User: The target is Virulence-associated protein I, with the sequence: MSIPAGKNEMPAIHPGEILREEYLKPMGLSAHALAKALHVSPSRINEIVREQRGITADTALRLVRYFGGDAQSWLNMQTAYDLKMAEQDKQSINIIIPLSTDARNVEL

The starting antibody Fv, numbered sequentially along each chain, is: VH: QVQLVQSGAEVKKPGSSVKVSCKASGGYSSRLRIHWVRQAPGQGLEYLGYITPYYGLFNYNEKFKGRVTITADKSTSTAYMELSSLRSEDTAVYYCARGEDDDNTISIDYWGQGTMVTVSS VL: DVVMTQSPLSLPVTLGQPASISCRSSQSLLRSDGINLLYWFQQRPGQSPRRLIYKASERYSGVPDRFSGSGSGTDFTLKISRVEAEDVGVYYCMQGRTPIFTFGQGTKLEIK

A model of the two together, with the target as the first chain:
């Protein structure tokens, strides 16, 4: 299968989708039960599962303590998602003049 | 349609490391997991861990944590399992496997041909 | 740790007769939607394992209907209604409830 030309050919996946679809659903574990097991508020886990809150380092460490695995992998996924979402709104970035073309930097 | 092809047999000395490769074919999925399972001669199956290659999410059986490293190269659709500090007890056939079950479960559906790793002094 | 325990570990069977293999789990494999996360595999002599049963009772495509799975929660059974020569091998149950899967010890089916 070939991937079409263009940037960001793969969709960004929120870590909450992975938590929900690859951990909670297959194991029959509710967001509330997970929150209890992790000693965090139910709203934290519910919002992550609904893809309305990101995974912080604290959450990643708690997830790894409970499920096993590697906290950096969760954070890498979060970072990839955040970058993909930010790239969709380039207007505020495009006003930045690259240093290599900025005539003002000749003075420095 | 789905095939998993593993690297060839290895003979290793105690204390060394082995790295087994597993090339997957078939459909592409961001949630694809590659599982690793071993079987010592005349013994049962023992689960080592998994990786989701697209995201690099992995998990290891605690028995092997600190000695096993599971990685993947998305561009070649190849997963790797490396076991370090080899002992004679690590003599086994090492399998990779993947699922293709419904979206509500994670399963093991297709198995590689196995890689014999022999650890002898 | 979910411990999976099979019995018997050795099962000599006469051709054409039924066979039954038990698998017990130290924890419930029953998901809240009624699905049991229990799998059966067959390993013929000299071969890689192959899938037989998922969700405790569902046969994969290509698996003969003489194989059936049953049970729920912690107690599961694989039955072969009439054993054929090609059924010789080792049968494993596996739980898929936790992130790290675990297998039963295996049941070696032999023709006597």
């Amino acid at each position: 299968m070939s991937i079409p030309a263009g940037k960001n050919e793969m969709p960004a996946i929120h870590p909450g989708e992975i938590l929900r679809e690859e951990y909670l659903k297959p194991m029959g574990l509710s967001a509330h039960a997970l929150a209890k097991a992790l000693h965090v508020s139910p709203s934290r886990i519910n919002e992550i599962v609904r893809e309305q809150r990101g995974i912080t380092a604290d959450t990643a460490l708690r997830l790894v303590r409970y499920f096993g695995g590697d906290a950096q992998s969760w954070l890498n996924m979060q970072t990839a998602y955040d970058l993909k979402m930010a790239e969709q709104d380039k207007q505020s970035i495009n006003i930045i003049i690259p240093l290599s073309t900025d005539a003002r930097n000749v003075e420095l | 349609q789905v095939q998993l092809v593993q690297s060839g047999a290895e003979v290793k000395k105690p204390g060394s490391s082995v790295k087994v490769s597993c090339k997957a074919s078939g459909g592409y999925s961001s949630r694809l997991r590659i599982h690793w399972v071993r079987q010592a001669p005349g013994q049962g199956l023992e689960y080592l861990g998994y990786i989701t290659p697209y995201y690099g999410l992995f998990n290891y059986n605690e028995k092997f944590k600190g000695r096993v490293t599971i990685t993947a190269d998305k561009s070649t659709s190849t997963a790797y399992m490396e076991l370090s500090s080899l002992r004679s007890e690590d003599t086994a056939v090492y399998y990779c496997a993947r699922g293709e079950d419904d979206d509500n479960t994670i399963s093991i559906d297709y198995w590689g041909q196995g890689t014999m790793v022999t650890v002898s002094s | 740790d979910v411990v999976m325990t099979q019995s018997p570990l050795s099962l000599p069977v006469t051709l054409g007769q039924p066979a039954s293999i038990s698998c017990r789990s130290s924890q419930s494999l029953l998901r809240s939607d009624g699905i049991n996360l229990l799998y059966w595999f067959q390993q013929r002599p000299g071969q890689s394992p192959r899938r037989l049963i998922y969700k405790a009772s569902e046969r994969y495509s290509g698996v003969p209907d003489r194989f059936s799975g049953s049970g729920s929660g912690t107690d599961f059974t694989l039955k072969i209604s009439r054993v054929e020569a090609e059924d010789v091998g080792v049968y494993y149950c596996m739980q898929g409830r936790t992130p790290i899967f675990t297998f039963g010890q295996g049941t070696k089916l032999e023709i006597k």

Model: Every structure and binding outcome here is computed rather than measured.

User: What does light-chain R31K do?

Model: It is predicted to be very damaging. The arginine, in CDR-L1, hydrogen-bonds to the backbone of target K25 and lies against P26, M27 and G28. With lysine the antibody cannot be placed reliably, suggesting that positive charge alone is not enough.

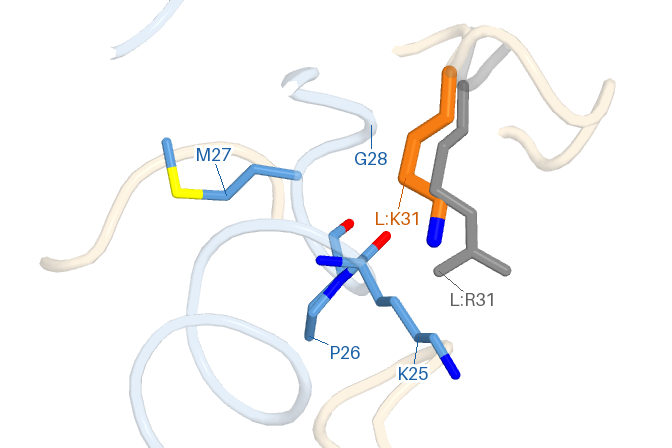
Light-chain R31K is overlaid on the earlier pose, with the old side chain gray, the new one orange and target K25 to G28 blue. The close-ups each come from a single predicted structure, whose polar contacts are dashed; some don't hold up in repeat predictions, and the text doesn't count them.

User: And heavy-chain L57M?

Model: This mutant is a better predicted binder and becomes the running best. Both side chains rest on target S73, W74 and M77 from CDR-H2. The partners are unchanged, but flexible, unbranched methionine may fit them more comfortably.

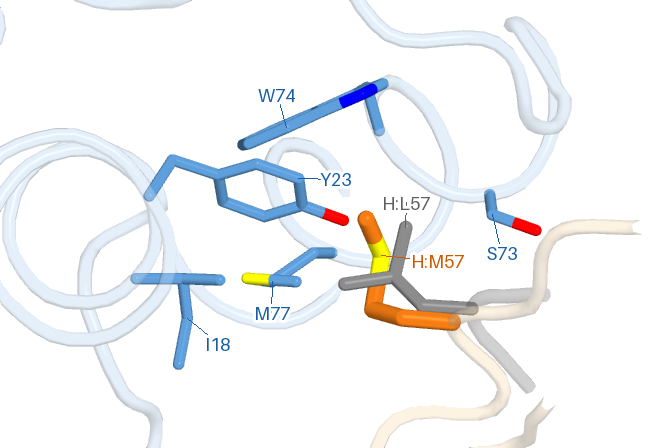
Heavy-chain L57M is shown with target S73, W74 and M77.

User: What about heavy-chain R31H?

Model: It is predicted to be very harmful. This CDR-H1 arginine forms a salt bridge with target E22. Histidine, shorter and mostly neutral, probably cannot replace it, and no dependable complex emerges.

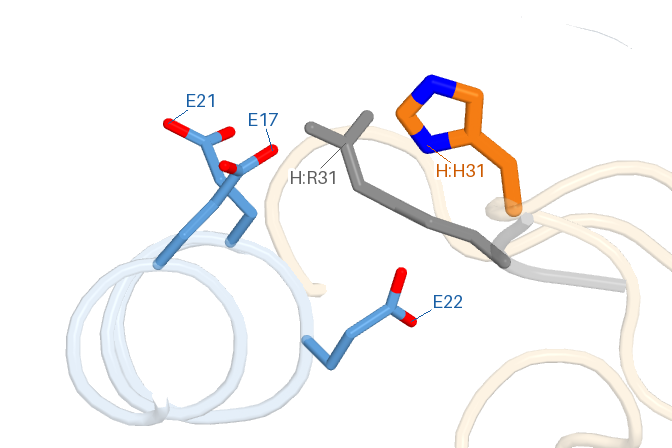
Heavy-chain R31H is overlaid on the earlier pose near target E21 and E22.

User: How does heavy-chain Y28I + M57L fare?

Model: It is a much poorer predicted binder. Leucine keeps methionine's partners and adds target Y23, while neither residue at heavy-chain 28 steadily touches the target. Undoing L57M probably costs something, but the contacts do not explain so large a drop.

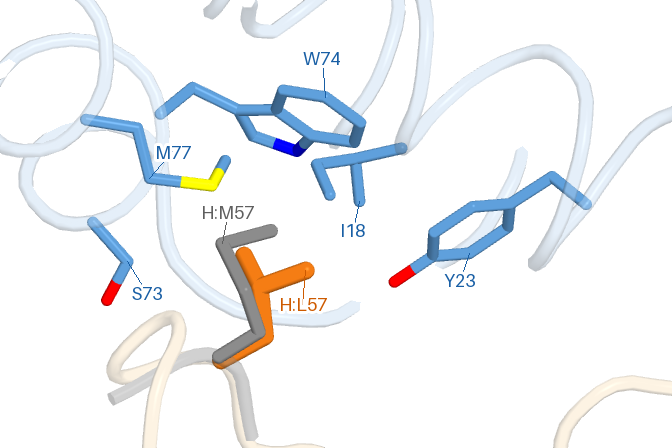
Heavy-chain M57L is shown with target Y23, S73, W74 and M77.

User: And heavy-chain S29F + Y55F?

Model: The pair is predicted to be severely damaging, leaving the binding mode uncertain. Heavy-chain S29 has no stable contact, whereas Y55 covers hydrophobic target residues I13, I18 and M77. The added bulk, the missing tyrosine hydroxyl or both could be responsible.

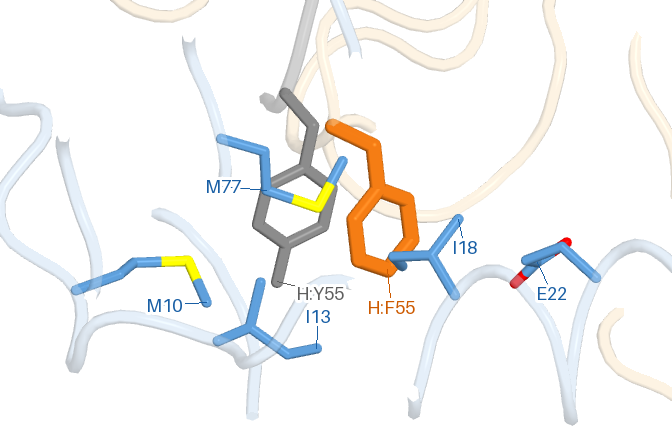
Heavy-chain Y55F is overlaid on the earlier pose near target I13, I18 and M77.

User: What happens with heavy-chain N59V?

Model: It is a far poorer predicted binder, with no trustworthy placement. The CDR-H2 asparagine sits against target G68 and G69 and hydrogen-bonds to the backbone of F67 and G69. That backbone probably needs a polar partner, which valine cannot supply.

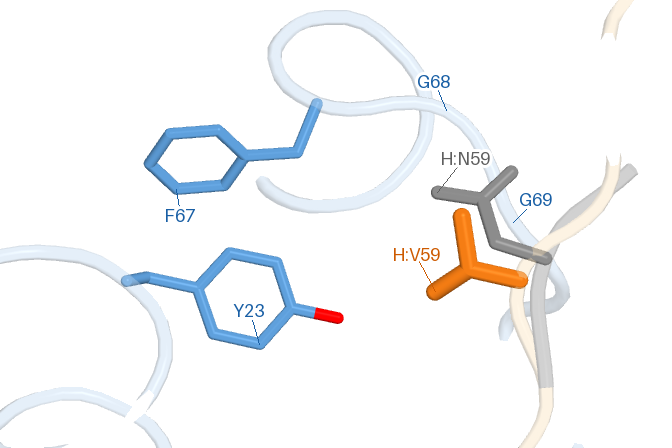
Heavy-chain N59V is shown with target F67, G68 and G69.

User: And light-chain R31F + L37I?

Model: Together they are predicted to be very harmful, and the pose becomes unreliable. Phenylalanine cannot reproduce arginine's hydrogen bonds to the backbone of target K25 and P26. Light-chain L37 only grazes target P26, though its substitution may contribute too.

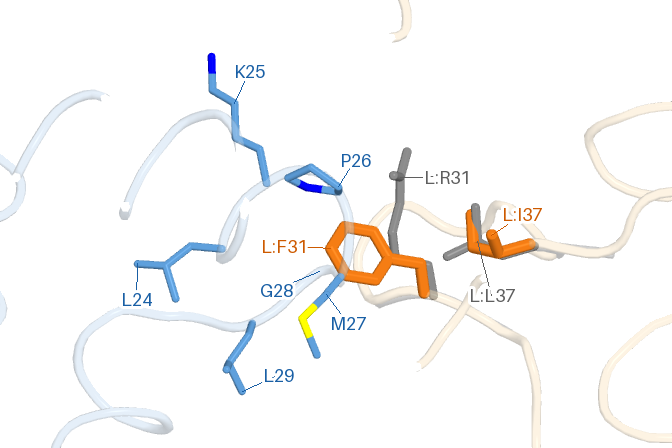
Light-chain R31F + L37I is overlaid on the earlier pose near target K25 to G28.

User: What about heavy-chain Y54L + light-chain R31K?

Model: This is a much poorer predicted binder, without a convincing complex. It replaces a tyrosine that touches target M10, but light-chain R31K already does comparable harm alone, so the leucine's effect is unclear.

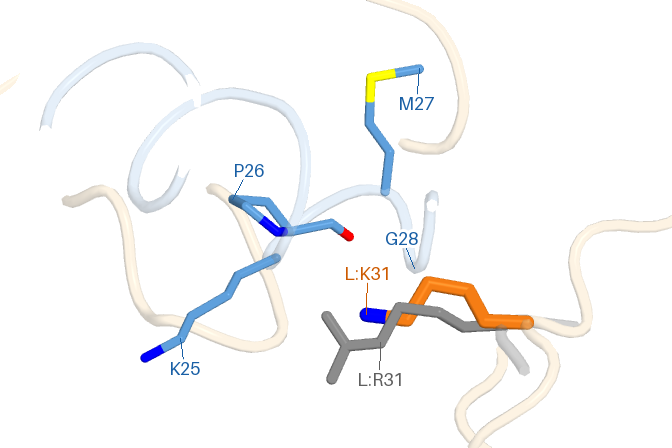
Light-chain R31K is overlaid on the earlier pose beside target K25 to G28.

User: And light-chain R31Q?

Model: It is predicted to be harmful. Glutamine still touches target P26, but gives up the backbone hydrogen bonds and the contacts with M27 and G28. New contacts, from heavy-chain Y54 to target P11 and light-chain R97 to target M27, apparently do not compensate.

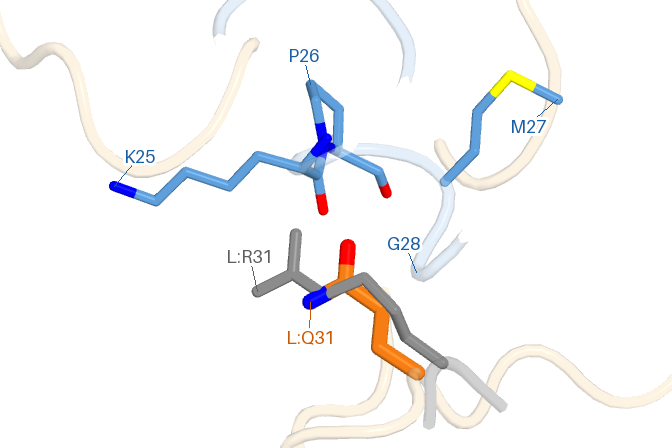
Light-chain R31Q is shown with target K25 to G28.

User: How about heavy-chain F58V + N59D?

Model: The combination is predicted to be highly damaging, and the antibody cannot be positioned with confidence. Valine removes a ring that lies on target D70. Aspartate cannot donate hydrogen bonds to the target backbone as asparagine can, and might also repel D70. Either substitution could matter.

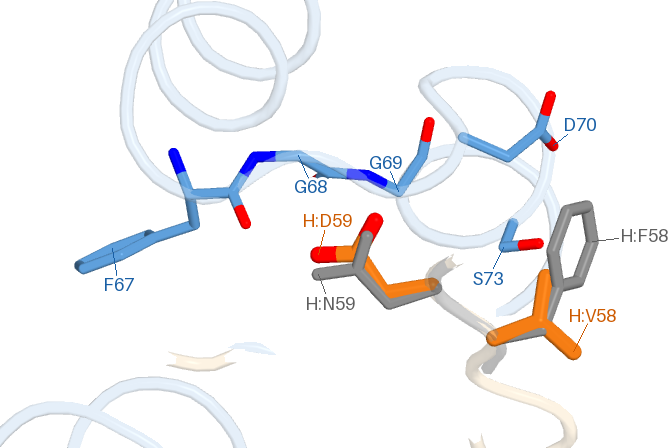
Heavy-chain F58V + N59D is overlaid on the earlier pose near target F67 to D70.

User: What does heavy-chain S30R + D101T do?

Model: It is predicted to be highly advantageous, and both substitutions join M57 in the running best. Neither original residue has a steady contact. Now R30 in CDR-H1 forms a salt bridge with target E17 and leans on I13, while T101 in CDR-H3 hydrogen-bonds to target E22.

Heavy-chain Y54 also reaches target I13, and heavy-chain Y55 gains a hydrogen bond to target E17 and contact with E22, although heavy-chain M57 leaves target M77. Adding a positive charge and removing a negative one plausibly suits this acidic helix, but neither can be credited separately.

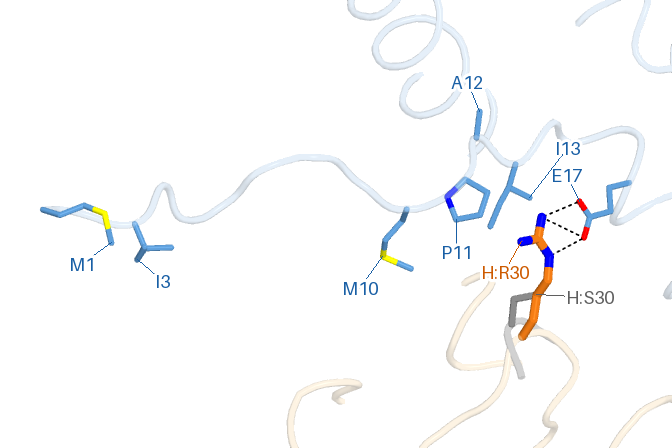
Heavy-chain S30R is shown with target I13 and E17.

User: And heavy-chain N104I?

Model: It is a poorer predicted binder. The CDR-H3 asparagine rests against target K25, whereas isoleucine merely brushes P26. Heavy-chain D103 also comes close to target E21, so repulsion may add to the cost.

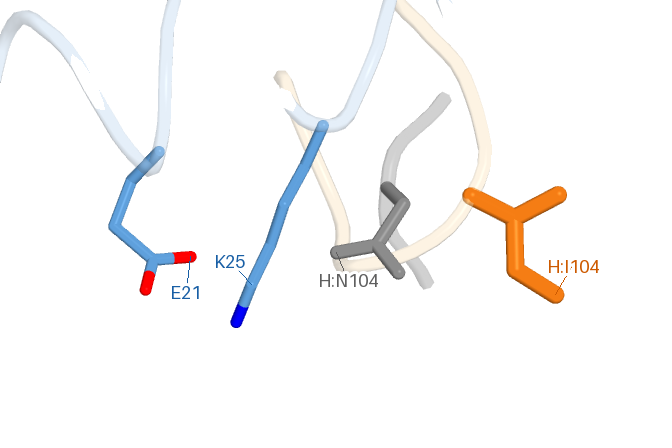
Heavy-chain N104I is shown with target E21 and K25.

User: What about heavy-chain M57L + S107G?

Model: This mutant is predicted to be very harmful, which the contacts do not explain. Leucine retains target I18, S73 and W74 and adds M77, and heavy-chain 107 has no lasting contact either way. Glycine might loosen CDR-H3, compounding the loss of methionine.

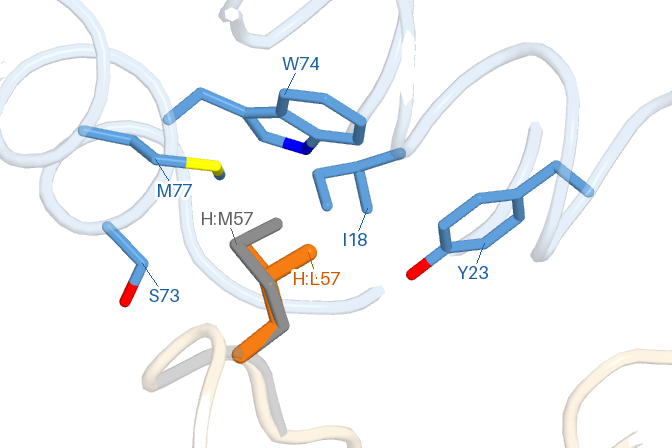
Heavy-chain M57L is shown with target I18, S73, W74 and M77.

User: And heavy-chain N104W + light-chain R31H?

Model: It is a far poorer predicted binder. Yet tryptophan keeps target K25 and adds P26, and histidine hydrogen-bonds to the backbone of K25, P26 and G28, where arginine bonds only to P26. Heavy-chain I106 does lose target P26, but the contacts offer no clear explanation.

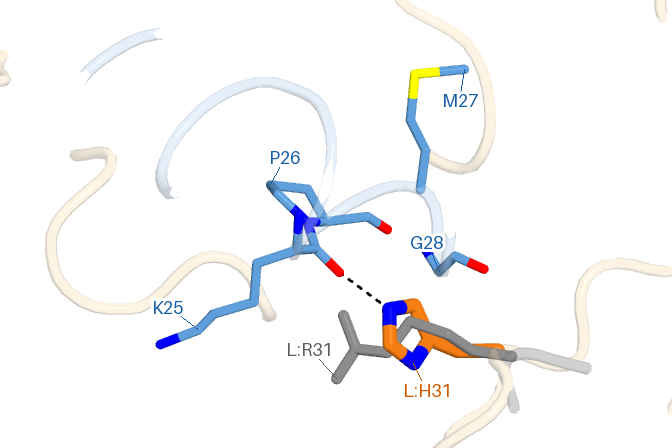
Light-chain R31H is shown with target K25 to G28.

User: How does light-chain R31Q + L37N fare?

Model: It is predicted to be tolerated, about level with the running best, which stays unchanged. Glutamine keeps target M27 but loses G28 and the bond to P26, while asparagine skims P26 much as leucine does. Since R31Q alone is harmful in an earlier design, either L37N or the intervening heavy-chain substitutions may cushion it.

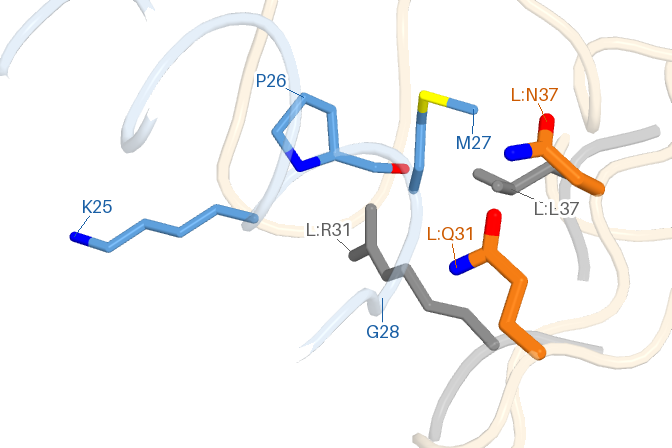
Light-chain R31Q + L37N is shown with target K25 to G28.

User: And heavy-chain T52M?

Model: It is predicted to be helpful and is carried forward. Threonine in CDR-H2 hardly reaches target E22, while the longer methionine settles against it, as does heavy-chain T101. This closer fit may outweigh the loss of heavy-chain R31's salt bridge to target E21, heavy-chain Y55's hydrogen bond to target E17 and heavy-chain M57's contact with target I18.

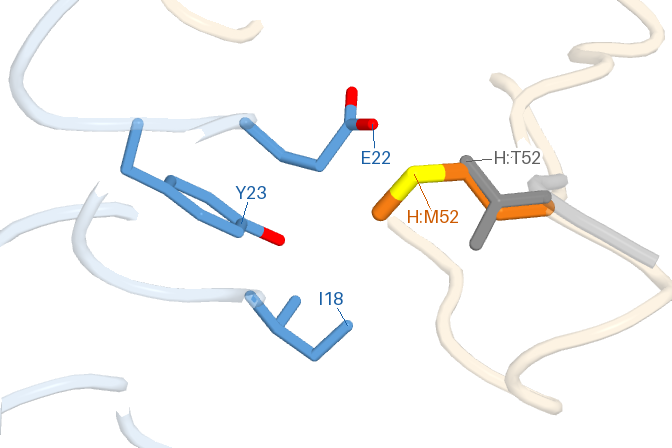
Heavy-chain T52M is shown with target I18, E22 and Y23.

User: Which design is best overall?

Model: Heavy-chain S30R + T52M + L57M + D101T, with the light chain unchanged, is a far better predicted binder than the start and has a confidently modelled interface. Its sequence is: VH: QVQLVQSGAEVKKPGSSVKVSCKASGGYSRRLRIHWVRQAPGQGLEYLGYIMPYYGMFNYNEKFKGRVTITADKSTSTAYMELSSLRSEDTAVYYCARGETDDNTISIDYWGQGTMVTVSS VL: DVVMTQSPLSLPVTLGQPASISCRSSQSLLRSDGINLLYWFQQRPGQSPRRLIYKASERYSGVPDRFSGSGSGTDFTLKISRVEAEDVGVYYCMQGRTPIFTFGQGTKLEIK

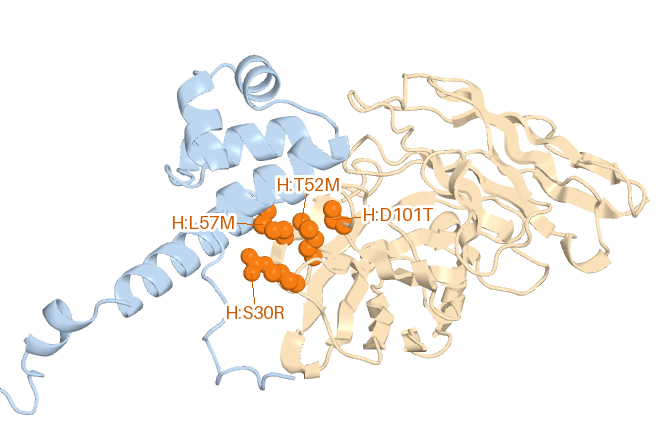
The whole complex is shown with the target pale blue, the binder pale orange and the substituted side chains as orange spheres.

User: What does this target want from a binder?

Model: The predictions favor positive charges and hydrogen-bond donors facing target E17 and E22, supplied by heavy-chain R30, R31, R33 and T101, with methionine at heavy-chain 52 packed alongside. Over the hydrophobic patch of target M10, I13, I18, W74 and M77, they favor designs with tyrosines at heavy-chain 54 and 55 and methionine at 57.

Exposed target backbone appears to want polar partners: asparagine at heavy-chain 59 for target F67 and G69, and arginine at light-chain 31 for target P26, with glutamine tolerated there in only one combination.

The predictions argue against histidine at heavy-chain 31, leucine at 57, valine at 59 and isoleucine at 104, and against lysine at light-chain 31. Keeping a charge or adding contacts does not by itself preserve predicted binding.